# Editing an antibody Fv against a bacterial cupin domain-containing protein

The target was a bacterial cupin domain-containing protein: MKNWPIWEKEVSKFDWEYNGNEECLILDGEVTVETDEGNFKIKPGDFVTFKDGLKCVWDVKKNIRKHYNFK

The starting Fv, with heavy (HC) and light (LC) chains each numbered sequentially: VH: QVQLQQSGPGLVKPSQTLSLTCGISGDVVMRVGDRWNWLRQSPSRGLEWLGRTYYYNRWVNDYAVSMKSRITINPDTSRNQFSLQLNSVTPEDTAVYYCARYNAGDDDDDDDDLGVWGRGTLVTVSS VL: QSVLTQPPSASGTPGQRVTISCSGSSSTIEGQGVNWYQQVPGKPPKLLIYYDGDRPSGVSDRFSGSKSGTSASLAISGLQSEDEADYYCEAFDSSSESKVFGGGTKLTVL

Here is the predicted structure of the unmutated complex.
């Protein structure tokens, strides 16, 4: 995971649709990810997998930094 | 050692399109984790961020809201560069334009490339 | 006026500690990371501080950043003549969805 690139995003709210799976290790920040199945709070230390085809809204509450890998 | 080489005309007439190119050496434009930015600086407006392009599963462009209707930033992987186009310029677009690399996840102690900038290109918009 | 407000100038003598302030709002400094840049005349800006207080490789530990509420501060300890430059704060402004810079502070080393 430390060899994975880092992505960061400022406090903002945006739509995202996944093309491919994403595995993420959250390093810093706070995000609520809004989906058809509910809202998920994401915080430092979380390891999260987003599945191919997921449509969501990223509601970034604090500037997020994460390791990520697309499959 | 990442270096950025800017090129483009220094004089543009009002209502025309400003076009600049930033060549990259020591890195590749499609490298995951890198963000490729355009900025400008003028006495009247100071430092302004215009936008960025980067590869995150697909090419992503983020543009300053004030510029969104006039700006395009394009990567060119075959030439290892990225470009700025700013349409419908006015004299208020006169500035020194900078390209810059940012990599938020670069934790290598030997890497001093966090926030690498080109030398700047003065673009004057005048009749 | 800039969205981020800095004093237009600051000064100190060699060896002293100088601070440069950056005042913003809840949409800029309070909710975001703050970056600081040094610009020597005739050169592009150089990143000194990111995420409020982190330093890139190759930046002296004489430079430190801090943030409280809607204000951020750059401190330069052990002031040297080479520190004479313009200094800019920068943050993302969630209200305009853009990165914004302060108006800059010209530091003179006496």
């Amino acid at each position: 995971m430390k060899n994975w690139p880092i992505w960061e995003k400022e406090v903002s709210k945006f739509d995202w649709e996944y093309n491919g799976n994403e595995e993420c290790l959250i390093l810093d920040g706070e995000v609520t990810v809004e989906t058809d199945e509910g809202n998920f709070k994401i915080k430092p230390g979380d390891f999260v997998t987003f599945k191919d085809g997921l449509k969501c809204v990223w509601d970034v509450k604090k500037n997020i930094r994460k390791h990520y890998n697309f499959k | 050692q990442v270096q950025l080489q800017q090129s483009g005309p220094g004089l543009v007439k009002p209502s025309q399109t400003l076009s600049l190119t930033c060549g990259i050496s020591g890195d590749v434009v499609m490298r995951v984790g890198d963000r490729w930015n355009w900025l400008r600086q003028s006495p009247s407006r100071g430092l302004e961020w215009l936008g960025r392009t980067y590869y995150y599963n697909r090419w992503v462009n983020d543009y300053a809201v004030s510029m969104k209707s006039r700006i395009t930033i394009n990567p060119d992987t075959s030439r290892n560069q990225f470009s700025l186009q700013l349409n419908s310029v006015t004299p208020e677009d006169t500035a020194v334009y900078y390209c810059a690399r940012y990599n938020a996840g670069d934790d290598d102690d030997d890497d001093d490339d966090l926030g690498v900038w080109g030398r700047g290109t003065l673009v004057t918009v005048s009749s | 006026q800039s969205v981020l407000t800095q004093p237009p100038s600051a000064s100190g003598t060699p060896g002293q500690r100088v601070t440069i302030s950056c005042s913003g709002s809840s949409s800029t400094i309070e909710g975001q990371g703050v970056n600081w840049y040094q610009q020597v005349p005739g050169k592009p800006p150089k990143l000194l501080i990111y995420y409020d207080g982190d330093r890139p490789s190759g930046v002296s530990d004489r430079f430190s950043g801090s943030k409280s509420g809607t204000s951020a501060s750059l401190a330069i300890s052990g002031l040297q003549s080479e520190d004479e430059a313009d200094y800019y704060c920068e943050a993302f402004d969630s209200s305009s969805e853009s990165k914004v810079f302060g108006g800059g502070t010209k530091l003179t080393v006496l």

All structures and outcomes described here were computed, and none was tested experimentally.

## HC Gly33Phe, Arg35Lys and Tyr55Arg

The first mutant combined HC Gly33Phe and Arg35Lys in CDR-H1 with Tyr55Arg in CDR-H2. The glycine had grazed target Pro5, Ile6 and Tyr68, the arginine had hydrogen-bonded to the target Glu8 backbone, and the tyrosine had brushed target Tyr68. Predicted binding was much weaker. No reliable complex emerged, and no single edit could be blamed.

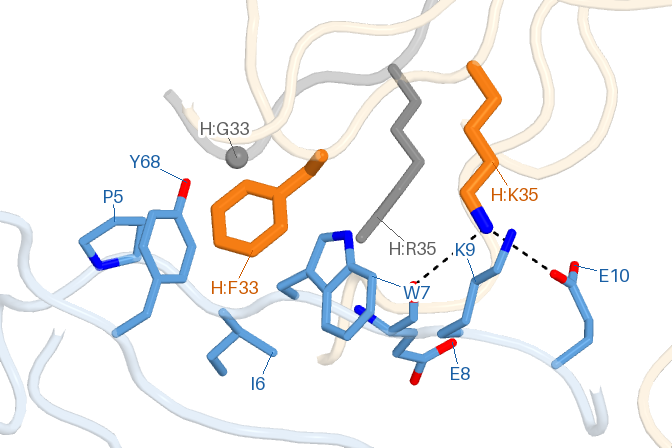
HC Gly33Phe and Arg35Lys near target Pro5, Ile6, Glu8 and Tyr68, with old side chains gray, new ones orange and target residues blue. These views use one predicted model apiece and draw its polar contacts as dashes; the discussion ignores those that don't recur across predictions.

## HC Tyr54Arg

HC Tyr54Arg replaced a CDR-H2 ring in marginal contact with target Trp7. Predicted binding weakened sharply, leaving the binding mode uncertain. So slight a contact hardly explained the loss, although the ring may have supported its own loop.

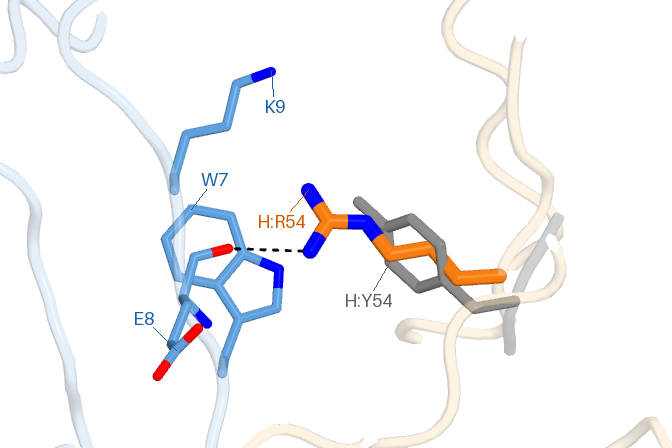
HC Tyr54Arg beside target Trp7, Glu8 and Lys9.

## HC Gly33Ile and Ala104Asn with LC Phe92Arg

HC Gly33Ile, near target Pro5, Ile6 and Tyr68, accompanied HC Ala104Asn and LC Phe92Arg. The CDR-H3 alanine had rested against target Glu8 and hydrogen-bonded through its backbone to Arg65, while the CDR-L3 phenylalanine had lain against target Glu10. This mutant was predicted to bind far more weakly and could not be placed reliably. Crowding or lost aromatic packing could have contributed.

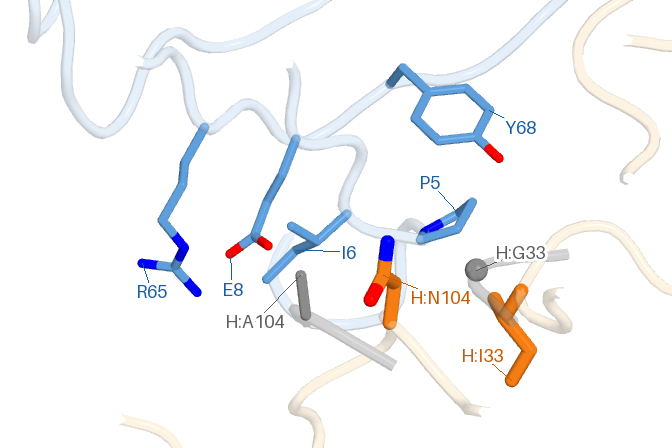
HC Ala104Asn and Gly33Ile among target Pro5, Ile6, Glu8, Arg65 and Tyr68.

## HC Asn57Leu

In CDR-H2, HC Asn57Leu exchanged an amide lying against target Phe70 for a similarly sized hydrocarbon. Much weaker predicted binding followed, without a dependable structure. Leucine would ordinarily suit an aromatic neighbor, so asparagine's polarity or backbone preferences may have mattered more.

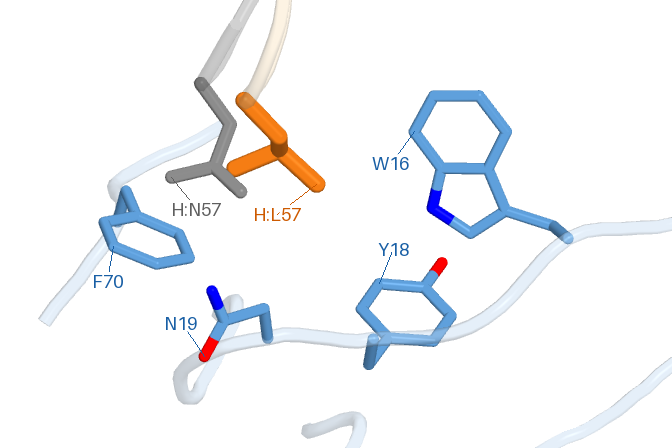
HC Asn57Leu near target Trp16, Asn19 and Phe70.

## HC Tyr56Ile

HC Tyr56Ile removed a CDR-H2 ring that nestled among target Trp7, Trp16, Tyr68 and Phe70 and hydrogen-bonded to Glu22 and Lys66. Predicted binding was weaker, and the new contacts were unresolved. Isoleucine, lacking both the flat ring and the hydroxyl, probably matched this pocket poorly.

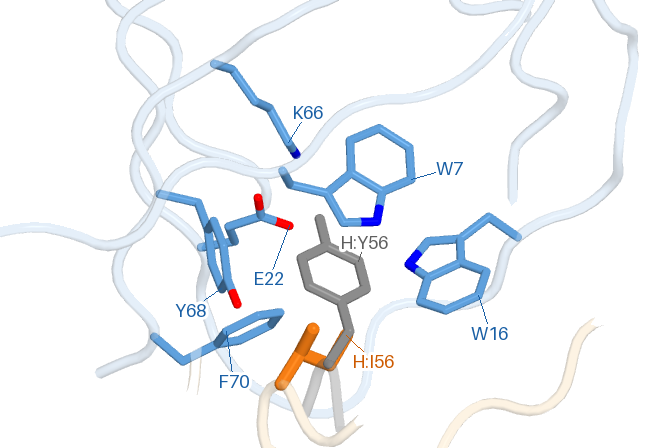
HC Tyr56Ile among target Trp7, Trp16, Glu22, Lys66, Tyr68 and Phe70.

## HC Arg35Lys, Arg52Asn and Tyr102Ser

HC Arg35Lys, Arg52Asn and Tyr102Ser were made together. HC Arg35 had bonded to the target Glu8 backbone, HC Arg52 had formed a salt bridge with target Glu10 close to Lys9, and HC Tyr102 had skimmed target Glu8. Predicted binding became far weaker, with no trustworthy arrangement. Loss of the salt bridge was a plausible cause, but was never tested alone.

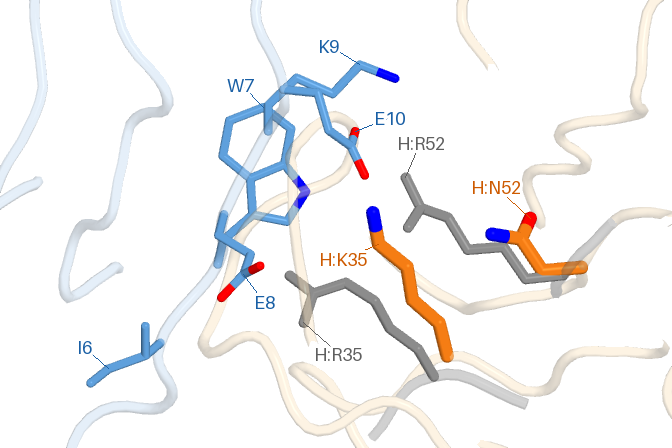
HC Arg35Lys and Arg52Asn, overlaid on the parent's pose, near target Glu8, Lys9 and Glu10.

## HC Tyr102Leu

HC Tyr102Leu altered only the CDR-H3 tyrosine that skimmed target Glu8. Predicted binding was essentially unchanged, and the parent was retained. Leucine made no lasting target contact, while the backbone bond to target Arg65 passed from HC Ala104 to Gly105. HC Val32 also met target Tyr68, and HC Asp106 met target Ile6. The ring appeared dispensable in this parent.

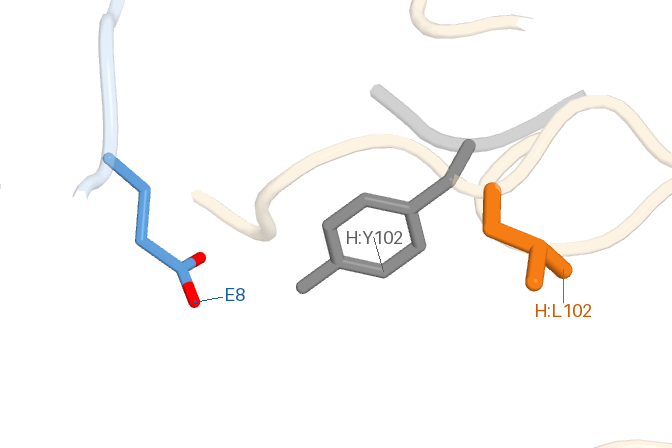
HC Tyr102Leu beside target Glu8.

## HC Tyr56Ala

HC Tyr56Ala cut the tyrosine in the target's aromatic pocket back to a methyl group. Binding was predicted to be much weaker, and no credible complex formed. The loss exceeded that with isoleucine, suggesting that hydrophobic bulk partly substituted for the ring.

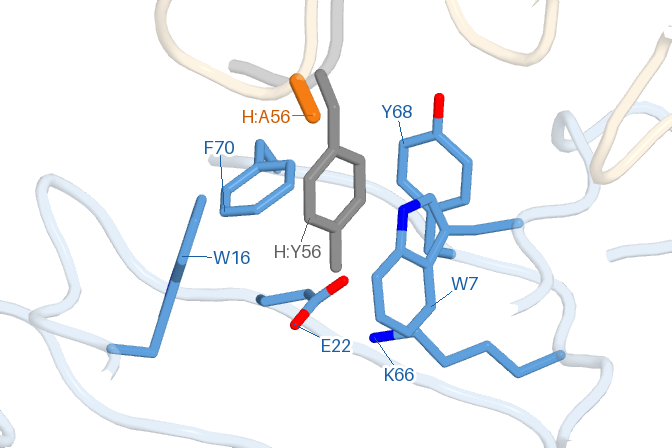
HC Tyr56Ala, overlaid on the parent's pose, among target Trp7, Trp16, Tyr68 and Phe70.

## HC Asn57Arg

HC Asn57Arg placed a long, charged side chain where asparagine had touched target Phe70. Predicted binding was far weaker, with the geometry undetermined. Since leucine had also fared badly, the position seemed to need something particular to asparagine.

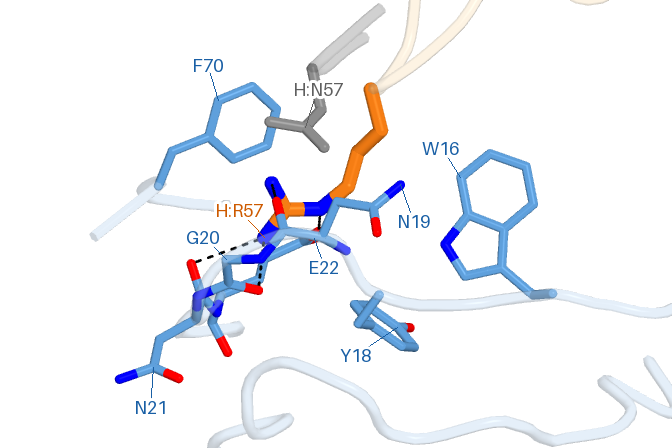
HC Asn57Arg near target Trp16, Asn19, Glu22 and Phe70.

## HC Val32Phe

HC Val32Phe enlarged a CDR-H1 residue that leaned on target Pro5. The edit weakened predicted binding. The ring's contacts could not be established, but it may have been too bulky for the site.

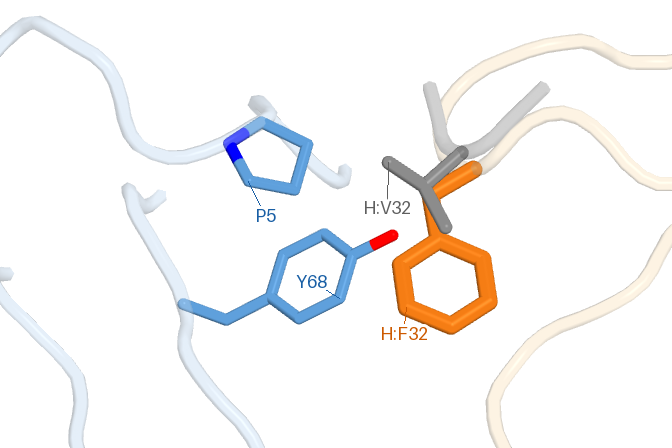
HC Val32Phe beside target Pro5 and Tyr68.

## HC Val32Gly

HC Val32Gly removed the same side chain from beside target Pro5. Predicted binding was stronger, and this mutant became the parent. Glycine only grazed target Pro5 and Tyr68, while HC Tyr56 gained packing against target Glu22. The order of glycine, valine and phenylalanine suggested that less bulk here let the neighboring loops settle better.

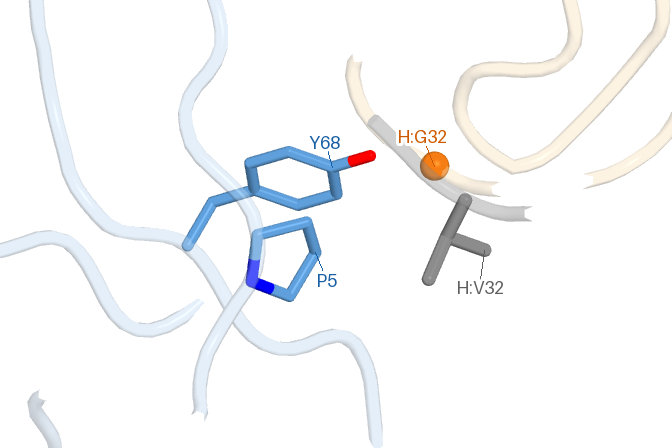
HC Val32Gly beside target Pro5 and Tyr68.

## LC Gln32Asn

LC Gln32Asn shortened a CDR-L1 amide that touched target Val11 and hydrogen-bonded to its backbone. Predicted binding strengthened, and the edit was carried forward. Asparagine kept those interactions and also touched target Glu10. LC Gly31 gained a backbone-to-backbone bond with target Asn63, LC Tyr51 met target Arg65, and LC Ser94 met target Val11. The shorter side chain probably drew the light chain closer.

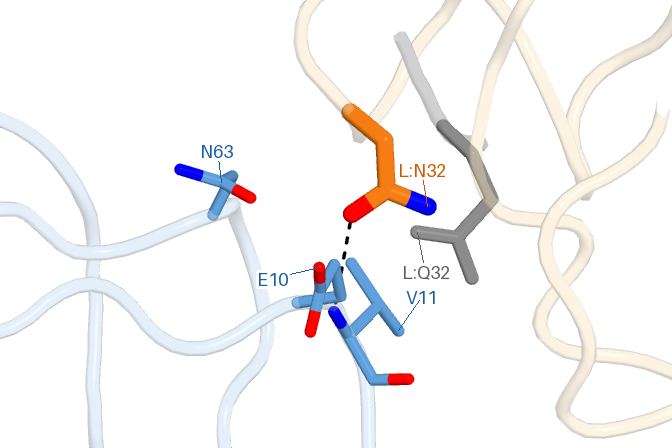
LC Gln32Asn near target Glu10, Val11 and Asn63.

## HC Arg35Tyr

HC Arg35Tyr substituted a neutral aromatic donor for the arginine bonded to the target Glu8 backbone. With stronger predicted binding, the mutant replaced the parent. Tyrosine preserved the bond and HC Tyr102 gained a hydrogen bond to target Glu8, although LC Asn32 lost contact with target Glu10. A stiffer donor may have organized this patch better.

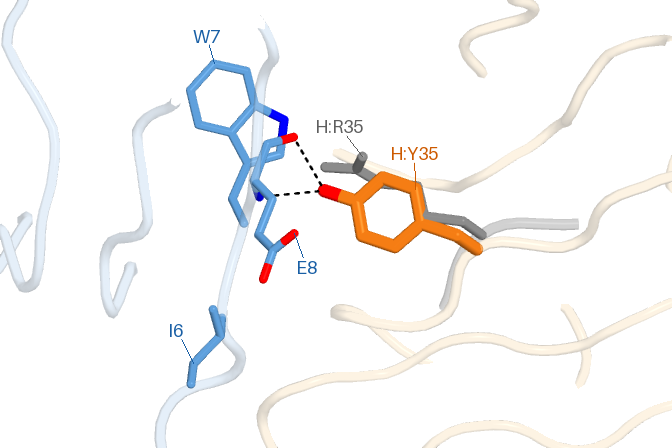
HC Arg35Tyr alongside target Ile6, Trp7 and Glu8.

## HC Asn57Ile and Gly105Asp with LC Asn32Asp

This mutant carried HC Asn57Ile, HC Gly105Asp and LC Asn32Asp. In the parent, HC Asn57 touched target Phe70 and bonded to the Asn19 backbone, HC Gly105 brushed target Ile6, and LC Asn32 held target Val11.

Predicted binding was much weaker. Isoleucine still touched target Phe70 but lost the hydrogen bond, HC Asp105 lay against target Ile6, and LC Asp32 kept its bond to target Val11 without the packing. Links from HC Gly33, LC Gly31 and LC Asp54 to target Tyr68, Asn63 and Arg65, respectively, disappeared. Earlier mutants cast suspicion on replacing HC Asn57, though its share was not isolated.

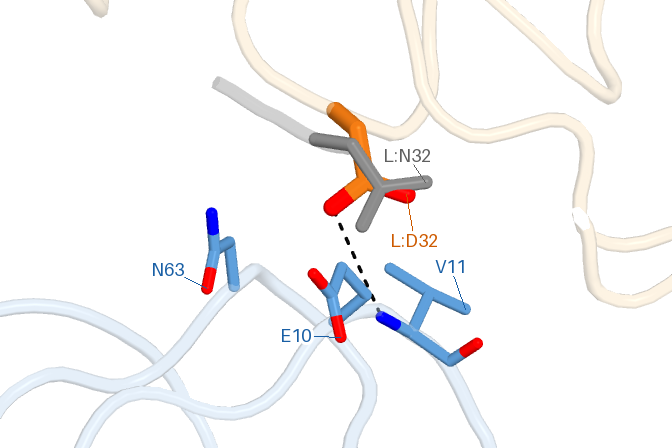
LC Asn32Asp near target Glu10, Val11 and Asn63.

## HC Val28Ala and Gly33Ser with LC Gly31Ile

HC Val28Ala, at a position without stable target contact, joined HC Gly33Ser and LC Gly31Ile. The glycine backbones had bonded to target Tyr68 and Asn63, respectively. Predicted binding stayed about level, so the parent remained.

Serine bonded instead to the target Ile6 backbone, isoleucine rested on target Val11, and HC Ala28 stayed unengaged. HC Ala104 gained contacts with target Ile6 and Arg65, while LC Tyr51 traded target Asp28 and Asn63 for a bond to Glu8. Gains and losses may have cancelled.

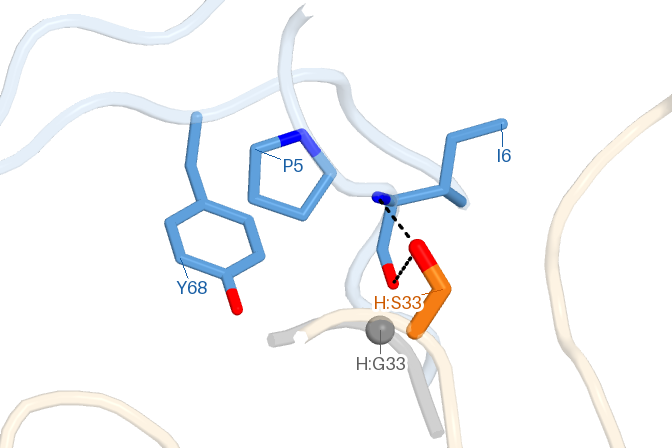
HC Gly33Ser near target Pro5, Ile6 and Tyr68.

## HC Asp109Glu with LC Gly31Val and Asp54Arg

HC Asp109Glu, at a CDR-H3 position with no persistent target contact, accompanied LC Gly31Val and Asp54Arg. The glycine had bonded to the target Asn63 backbone, and the CDR-L2 aspartate had paired with target Arg65. Binding was predicted to be stronger, and all three edits were kept.

Valine retained the backbone bond and added packing on target Val11, and LC Gly33 gained a backbone bond to target Asn63. Arginine formed a salt bridge with target Asp28 and lay against Arg65 despite their like charges. HC Glu109 remained unengaged. The light-chain contacts offered a plausible explanation, but no edit could be credited individually.

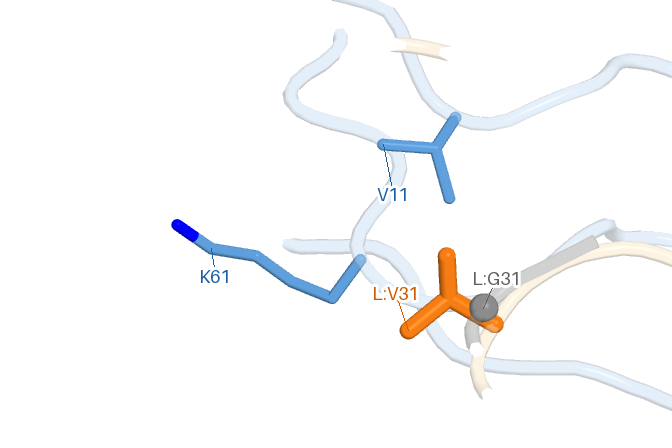
LC Gly31Val near target Val11 and Lys61.

## HC Gly33Ser

HC Gly33Ser was next made alone, at the glycine whose backbone bonded to target Tyr68. Predicted binding was weaker than the parent's. Serine again switched to the target Ile6 backbone. HC Val60 met target Trp16 and LC Ser94 bonded to the target Val11 backbone, but LC Val31, Asn32 and Gly33 lost contacts with target Asn63. Even a small side chain here may have shifted the Fv.

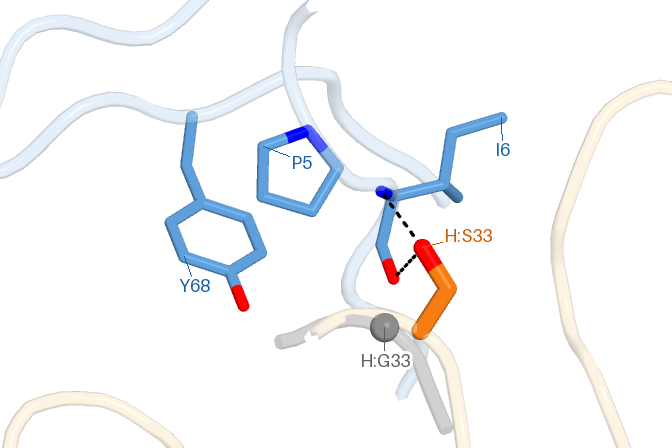
HC Gly33Ser beside target Pro5, Ile6 and Tyr68.

## HC Gly105Ile

HC Gly105Ile added a branched side chain where CDR-H3 lightly touched target Ile6 and Arg65. Predicted binding weakened, and the edit was dropped. The isoleucine backbone bonded to target Arg65, and HC Asp107 paired with that arginine while approaching the like-charged target Asp28. HC Gly33, LC Asn32 and LC Arg54 lost interactions with target Tyr68, Asn63 and Arg65, respectively. The new contacts apparently displaced more useful ones.

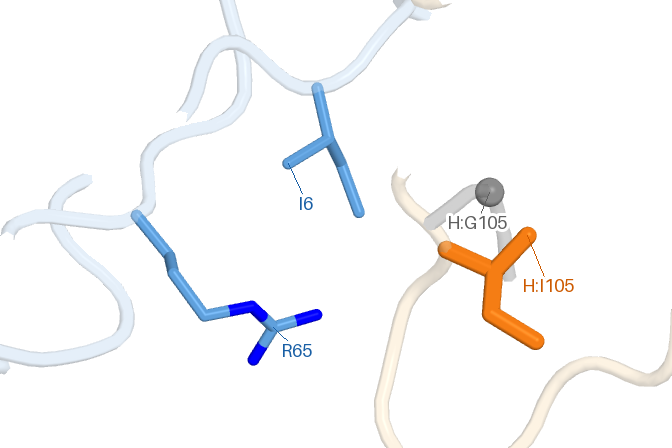
HC Gly105Ile near target Ile6 and Arg65.

## What the predictions favored

The best design carried HC Val32Gly, Arg35Tyr and Asp109Glu with LC Gly31Val, Gln32Asn and Asp54Arg. Its interface was modelled with confidence, and its predicted binding was far stronger than the starting design's.

Its sequence was: VH: QVQLQQSGPGLVKPSQTLSLTCGISGDVVMRGGDYWNWLRQSPSRGLEWLGRTYYYNRWVNDYAVSMKSRITINPDTSRNQFSLQLNSVTPEDTAVYYCARYNAGDDDEDDDDLGVWGRGTLVTVSS VL: QSVLTQPPSASGTPGQRVTISCSGSSSTIEVNGVNWYQQVPGKPPKLLIYYDGRRPSGVSDRFSGSKSGTSASLAISGLQSEDEADYYCEAFDSSSESKVFGGGTKLTVL

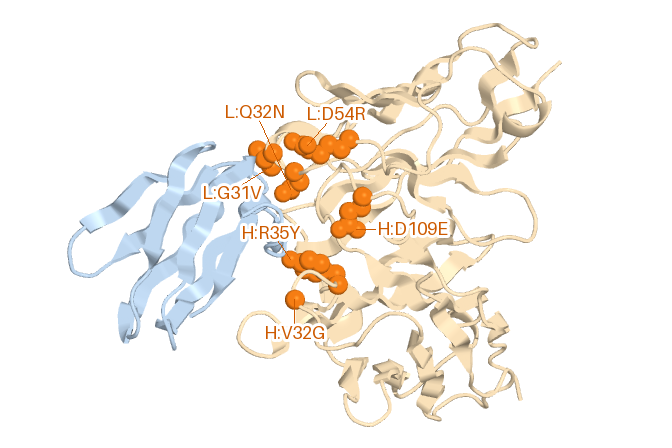
The final complex, with the target pale blue, the binder pale orange and side chains differing from the start as orange spheres.

The predictions favored tyrosine at HC 56, filling the pocket of target Trp7, Trp16, Tyr68 and Phe70 while bonding to Glu22 and Lys66, with HC Tyr54 and Asn57 preserved nearby. HC Tyr35 and Tyr102 supplied hydrogen bonds to target Glu8, and HC Arg58 lay against target Trp16. Complementary charges, not tested singly, paired HC Asp62 with target Lys9, and HC Arg52 and LC Lys99 with target Glu10.

On the light chain, the predictions preferred a short amide at position 32, beside target Val11 and Asn63. A small hydrophobic residue at LC 31 and an arginine at LC 54, facing target Asp28 alongside LC Tyr51, were favored as part of a combination.

Glycine fared best at HC 32, 33 and 105. The changes to avoid were added bulk at those positions, loss of the HC Tyr54 or Tyr56 ring, and replacement of HC Asn57.